User: A methionine on a helix of my target, a DNA-binding response regulator from Bacteroidota, marks the site for this nanobody.
Target: MKKTRICITDDSQMFCYGIRSILEVKNRFEISEASSSNELFTLLKSTAVLPQLILLDVRLKKSGSLNGIQITRELKKTYPDLKIIILTSYDESEVLKEAMDSGADGFLPKEAVAEELVEAIDCVLSGQNYLGKTIPFHAISYAFKTQTKKLDQLTKAEKNVFFMICRGMLNSEIADNLHISIHTVETHRSNIKNKLLIKSDIDYLKIAIEENVEEIMQLYKIRKN
Starting binder: QVQLVESGGGLVQAGGSLRLSCAASGSISGINLTGWYRQAPGKQRELVAAISSGGSTYYADSVKGRFTISRDNAKNTVYLQMNSLKPGDTAVYYCNLLDFGRGYYGEYWGQGTQVTVSS

Predicted complex (target, then binder):
Amino acid sequence: MKKTRICITDDSQMFCYGIRSILEVKNRFEISEASSSNELFTLLKSTAVLPQLILLDVRLKKSGSLNGIQITRELKKTYPDLKIIILTSYDESEVLKEAMDSGADGFLPKEAVAEELVEAIDCVLSGQNYLGKTIPFHAISYAFKTQTKKLDQLTKAEKNVFFMICRGMLNSEIADNLHISIHTVETHRSNIKNKLLIKSDIDYLKIAIEENVEEIMQLYKIRKN
Amino acid sequence: QVQLVESGGGLVQAGGSLRLSCAASGSISGINLTGWYRQAPGKQRELVAAISSGGSTYYADSVKGRFTISRDNAKNTVYLQMNSLKPGDTAVYYCNLLDFGRGYYGEYWGQGTQVTVSS
């Protein structure tokens, strides 16, 4: 059975080993590694069979290396069918925008790797974009310039909670994601209900549709059951 | 927050042995990797050995057969047994821990411990 070929590009040997360990448990991936842009380009030029997907750190620390966004741009010019997921400790709005503009097929914060990595790979290889579920709403809003007029009544914290409700997350999951107590989540939900005049759970979806949030939910690959 | 404390370094003659310890304190998830980097003067830091929470191990080619990494889960401690030491093993050894938690990623470093192998 032919395995899916993944290349991990990160200058941390321990991180590459960690990703390899996570993927090898699934017994369907063939893993190669590069620690710099030069190593990656050399591997791609010298290999008989290209990787199908690259997991690529934005910030490679080796001197003279291109950053992951520059690498993505170059790779998409040379290998337009090659899939690229950017992994990063940084979820800054400008990094996300530049990553998507560079042609990256996915963007995944490192803290989401344990839970989302395999799903992100499968999603991207199926031809869809993947945006990590823990990326803050303000970063998404900036990267895609989403207009949210009704939601402007909400504080930043309340917007984050609203978005997570629309994704179908439980209070405990929201609390874990935002690193706050369940009591604080309940307070935010109460404030959201009062500000947006929500009377039932269906009203969250109505507002999300009215504010064109559906595009953001699709980018997250949110499952509706 | 995790803190790592290395111990067991020192001066040893070529052919001798040392055992390094890396004790972790604080909250660690169930999926983690602990390992040892070393850095000799003028050289890049290199990963020497690593062990997962499930017991899988990695060794650099330069130390295979001479070094053994192991863990004691009860003490949250990882050991590097270094046998048949060579002057080329002289370096500062750093413990590194990666914690792949649910919705969490942490990377932690020890302060380093010197290993000196005299000829």
How do they meet?

Advisor: That is the target's Met14, surrounded by binder Tyr37, Leu47, Asn96 and Leu98. CDR1 and CDR2 cover target Tyr17, while CDR3 reaches target Phe15 and the stretch from Lys110 to Glu115. All structures and binding effects here are computed predictions, not measurements.

User: Does L33G+Y58K+R102E+Y104L in the binder make the association less stable?

Advisor: Yes, it is predicted to be less stable. Binder Leu33 and Tyr58 originally rest against target Tyr17, so glycine and lysine may leave that ring poorly covered. The variant has no reliable pose to confirm this, and the start remains the working design.

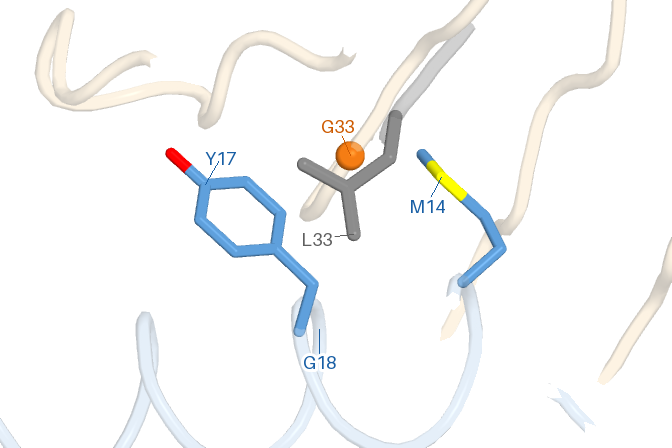
L33G beside target Met14, Tyr17 and Gly18, with the old side chain gray, the new orange and the target blue. Each close-up shows one of several predicted models, with close polar atoms joined by dashes; the text goes by what most predictions agree on, which may be fewer bonds.

User: If L33I+T34M+L98I+Y105R were built, would it beat the working design?

Advisor: Probably not; it is expected to fall far short. Binder Leu98 and Tyr105 both contact target Phe15. Earlier branching at 98 and a charge at 105 could spoil that hydrophobic fit, though the new contacts are uncertain.

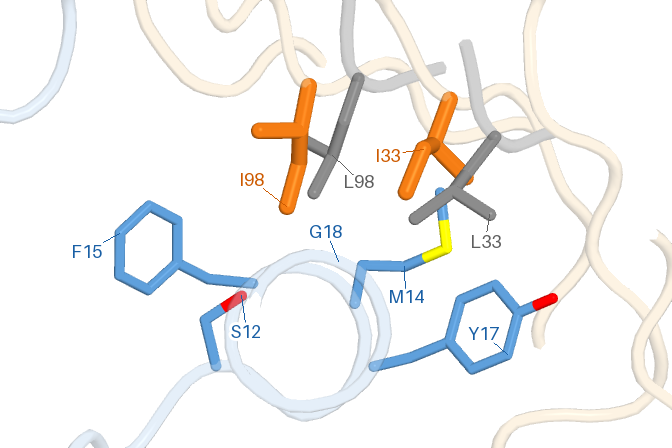
L33I+L98I with target Met14, Phe15, Tyr17 and Gly18.

User: Is the binder worse after A50I+S56V+N96F+R102N?

Advisor: Yes, predicted binding is far worse, with no dependable pose. Larger side chains may crowd target Tyr17 and Met14 where binder Ala50 and Asn96 fit. Asparagine also cannot keep binder Arg102's salt bridge to target Glu115.

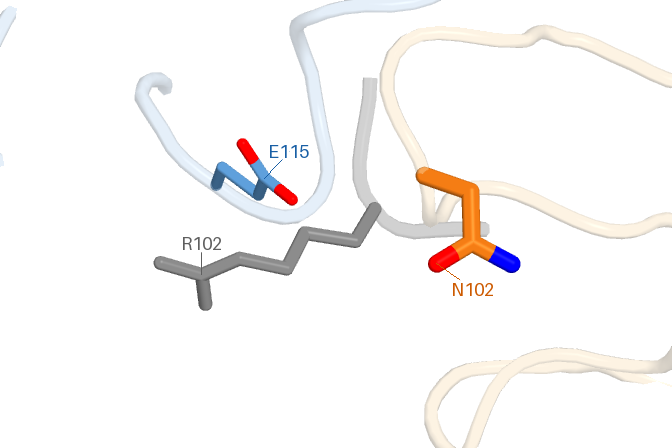
R102N with target Glu115.

User: Does L33Y+A50L destabilize the association?

Advisor: Yes, the modelled association is far less stable. Binder Leu33 and Ala50 already touch target Tyr17, and both substitutions add bulk. Crowding is a plausible inference, although the variant cannot be placed with confidence.

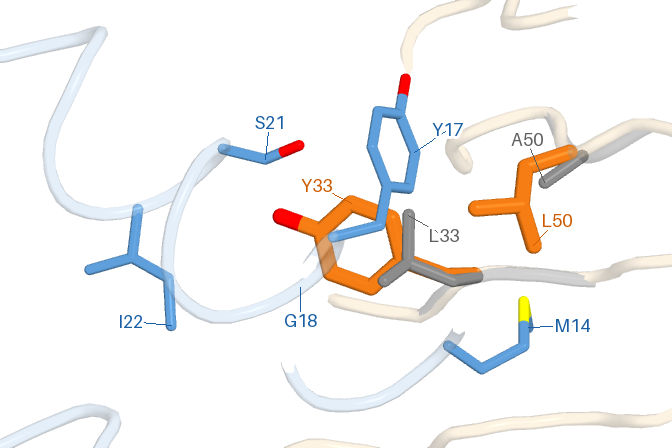
Overlay of L33Y+A50L around target Met14, Tyr17 and Gly18.

User: Would L98Y+Y105I outdo the working design?

Advisor: Probably not; predicted binding falls far short, and the pose is unresolved. Tyrosine may be too large for binder Leu98's place against target Met14 and Phe15. Isoleucine lacks the broad ring that binder Tyr105 lays against target Phe15, Lys110 and Glu111.

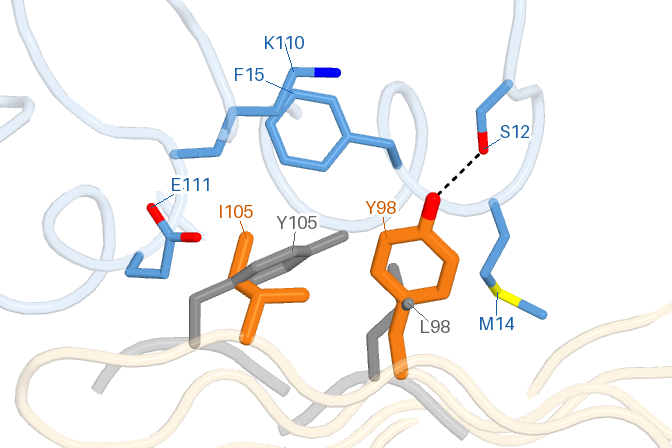
L98Y+Y105I with target Met14, Phe15, Lys110 and Glu111.

User: Is binding worse after R102E+G103N?

Advisor: No, it is predicted to be better, and this becomes the working design. In CDR3, Arg102's salt bridge and Gly103's backbone hydrogen bond to target Glu115 both disappear. Binder Glu102 has no lasting contact, and Asn103 only grazes target Glu111. These contacts do not explain the gain.

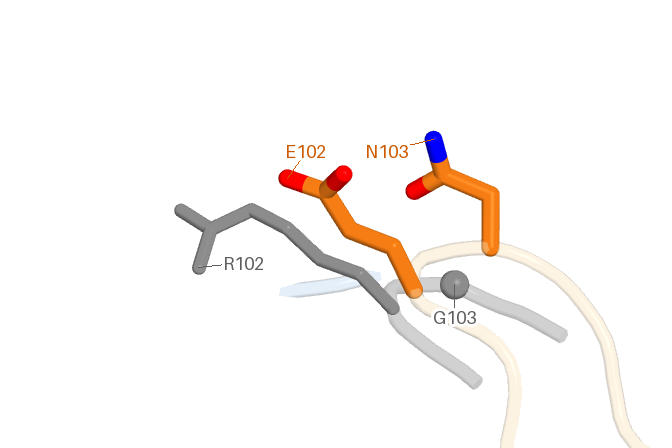
Overlay of R102E+G103N, with no target residue near enough to draw.

User: Does L33W+G35M+E102H+Y105D make the complex less stable?

Advisor: Yes, far less stable in the prediction, with no trustworthy pose. The enlarged CDR1 residues may crowd target Tyr17 and Met14. Aspartate at binder position 105 removes a ring from against target Phe15 and could repel target Glu111.

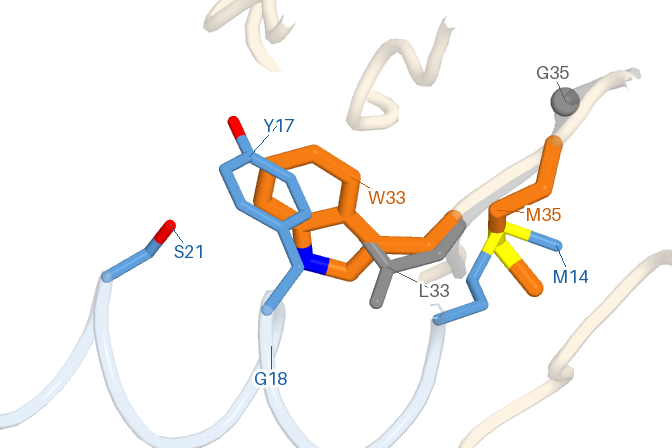
Overlay of L33W+G35M near target Met14, Tyr17, Gly18 and Ser21.

User: Assuming L33F+N96K+F100L+Y104F were built, would it bind better?

Advisor: Probably not; it is computed to fall far behind. Lysine at binder position 96 could bury a charge against target Met14, while leucine at 100 gives up an aromatic contact with target Phe15. Without a settled pose, these remain guesses.

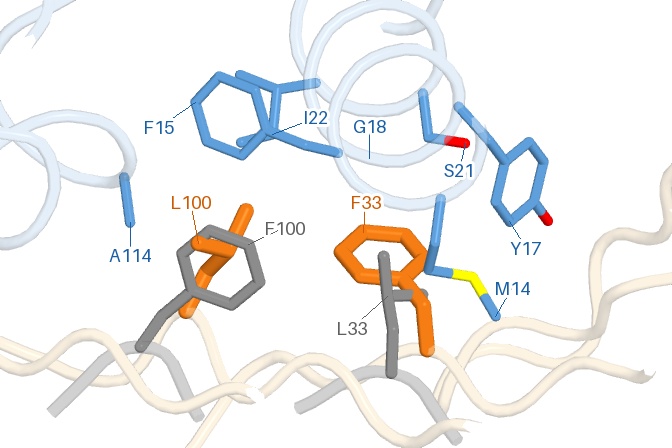
L33F+F100L with target Phe15, Tyr17, Gly18 and Ile22.

User: Is the binder worse with G30S+S52D+L97K?

Advisor: No, predicted binding improves, and all three substitutions carry forward. Binder Ser52 has no steady contact, whereas Asp52 touches and hydrogen-bonds to target Ser21, whose hydroxyl suits a carboxylate. Binder Ile31 also gains contact with target Ile22. Binder positions 30 and 97 make no lasting contact, but this round cannot separate the three effects.

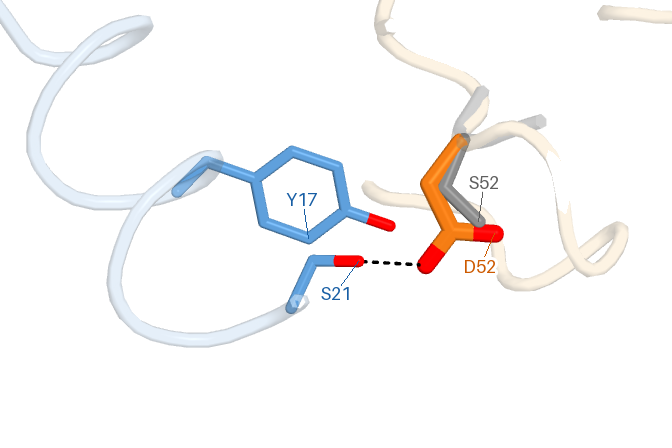
Overlay of S52D beside target Tyr17 and Ser21.

User: Does G35Y+L98V+G101N+Y104I weaken the association?

Advisor: Yes, predicted stability drops sharply, and the pose is uncertain. Binder Gly35 lies just beside target Met14, where tyrosine may not fit. Shortening binder Leu98 to valine could also loosen its contact with target Met14 and Phe15.

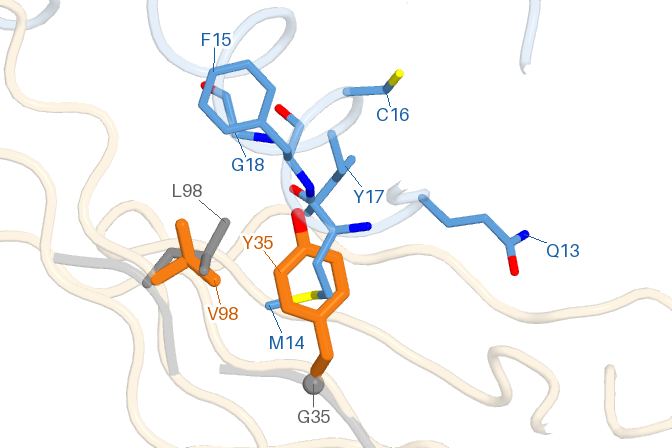
Overlay of G35Y+L98V around target Met14, Phe15 and Tyr17.

User: Would S56K+G101V+Y105F beat the working design?

Advisor: Probably not; it is expected to fall short. Binder Lys56 trades a backbone hydrogen bond to target Tyr17 for a salt bridge with target Glu24, but approaches the target's positive Arg20. Binder Val101 and Phe105 keep their predecessors' contacts. Elsewhere, binder Tyr37 loses its hydrogen bond to target Met14, and binder Ala50 leaves target Tyr17. Those losses may outweigh new packing by binder Leu47 and Tyr58.

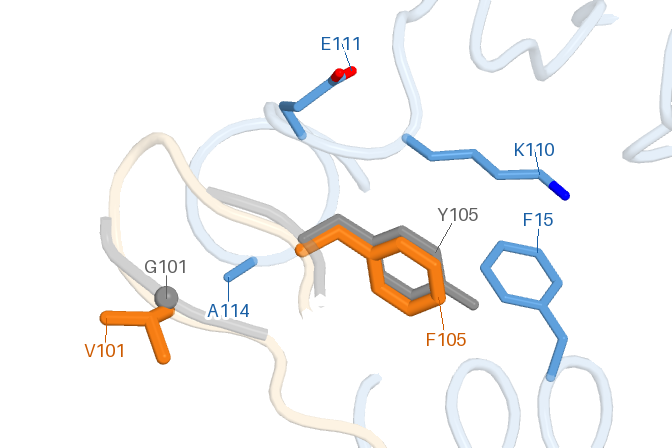
G101V+Y105F with target Phe15, Lys110, Glu111 and Ala114.

User: Is binding poorer after G35Y+I51M+S56M+E102Q?

Advisor: Yes, modelled binding is far poorer. In the working design, binder Glu102 now lies against target Glu115, so glutamine should ease repulsion. However, tyrosine at binder position 35 may again crowd target Met14. No reliable pose distinguishes these effects.

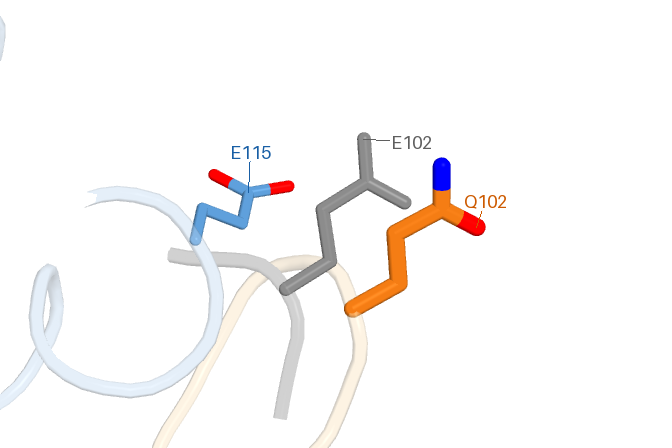
Overlay of E102Q beside target Glu115.

User: Does A50I+F100W+N103E make the association less stable?

Advisor: Yes, much less stable by prediction, with the new contacts unclear. Binder Phe100 nestles among target Phe15, Gly18, Ile22 and Val113, where tryptophan may be oversized. Binder Ile50 could crowd target Tyr17, and binder Glu103 would add negative charge near target Glu111 and Glu115.

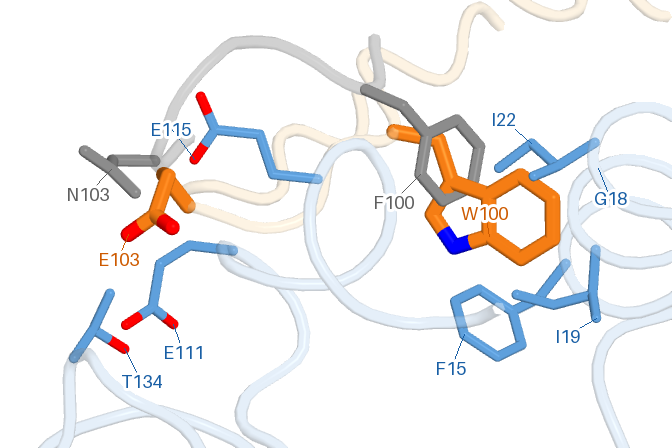
Overlay of F100W+N103E with target Phe15, Ile22, Glu111 and Glu115.

User: If built, would I28T+L33A+D52G+K97L beat the working design?

Advisor: Most likely, yes; predicted binding improves, and the substitutions are kept. Binder Ala33 still touches target Tyr17 but leaves Gly18. Binder Gly52 gives up target Ser21 for a backbone hydrogen bond to Tyr17, which also gains a hydrogen bond from binder Ser56. Binder Ala50 now reaches target Met14 as binder Asn96 leaves it, and binder Phe100 adds target Ile19. Smaller side chains may let the helix settle closer, though none is tested alone. Binder Thr28 and the restored Leu97 make no steady contact.

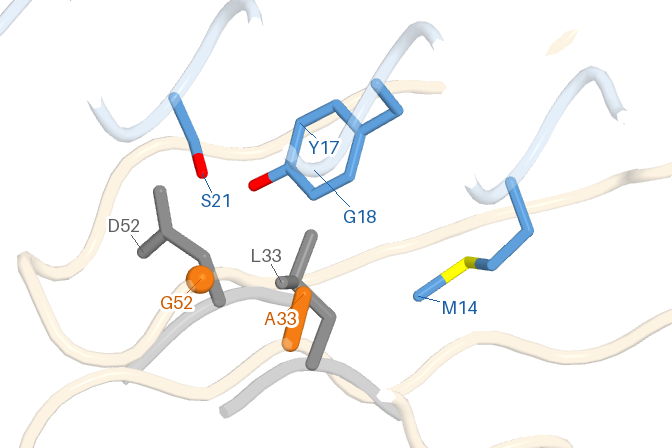
L33A+D52G with target Met14, Tyr17, Gly18 and Ser21.

User: Which design is best overall, and what does this target want?

Advisor: That last design, I28T+G30S+L33A+S52G+R102E+G103N relative to the start, has a confidently modelled interface and is predicted to bind far better than the original.
Final binder: QVQLVESGGGLVQAGGSLRLSCAASGSTSSINATGWYRQAPGKQRELVAAIGSGGSTYYADSVKGRFTISRDNAKNTVYLQMNSLKPGDTAVYYCNLLDFGENYYGEYWGQGTQVTVSS

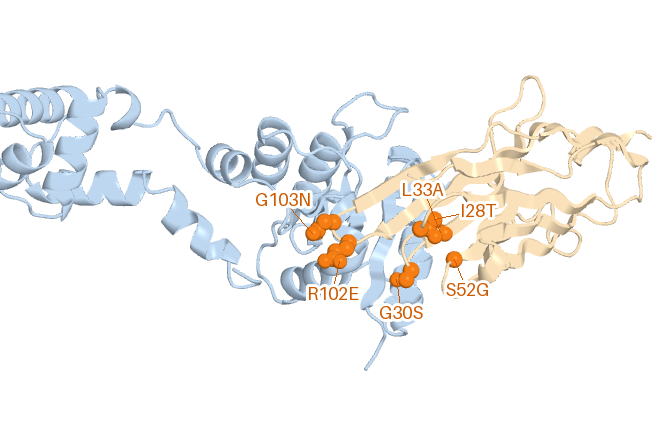
The final complex, with the target pale blue, the binder pale orange and side chains differing from the start as orange spheres.

The predictions favor hydrophobic cover for target Met14 and Phe15 from binder Tyr37, Leu47, Leu98, Phe100 and Tyr105, with hydrogen bonds from binder Tyr37 and the Tyr104 backbone to the target's backbone. Around target Tyr17, they favor small binder residues, Ala33, Ala50, Gly52 and Ser56, beside the aromatic Tyr58. A salt bridge to target Glu115 appears dispensable.

They disfavor added bulk at binder positions 33, 35, 50 and 96, reshaping Leu98 or Phe100, and losing the ring at 105. Every round combines substitutions, so each single-position preference remains an inference.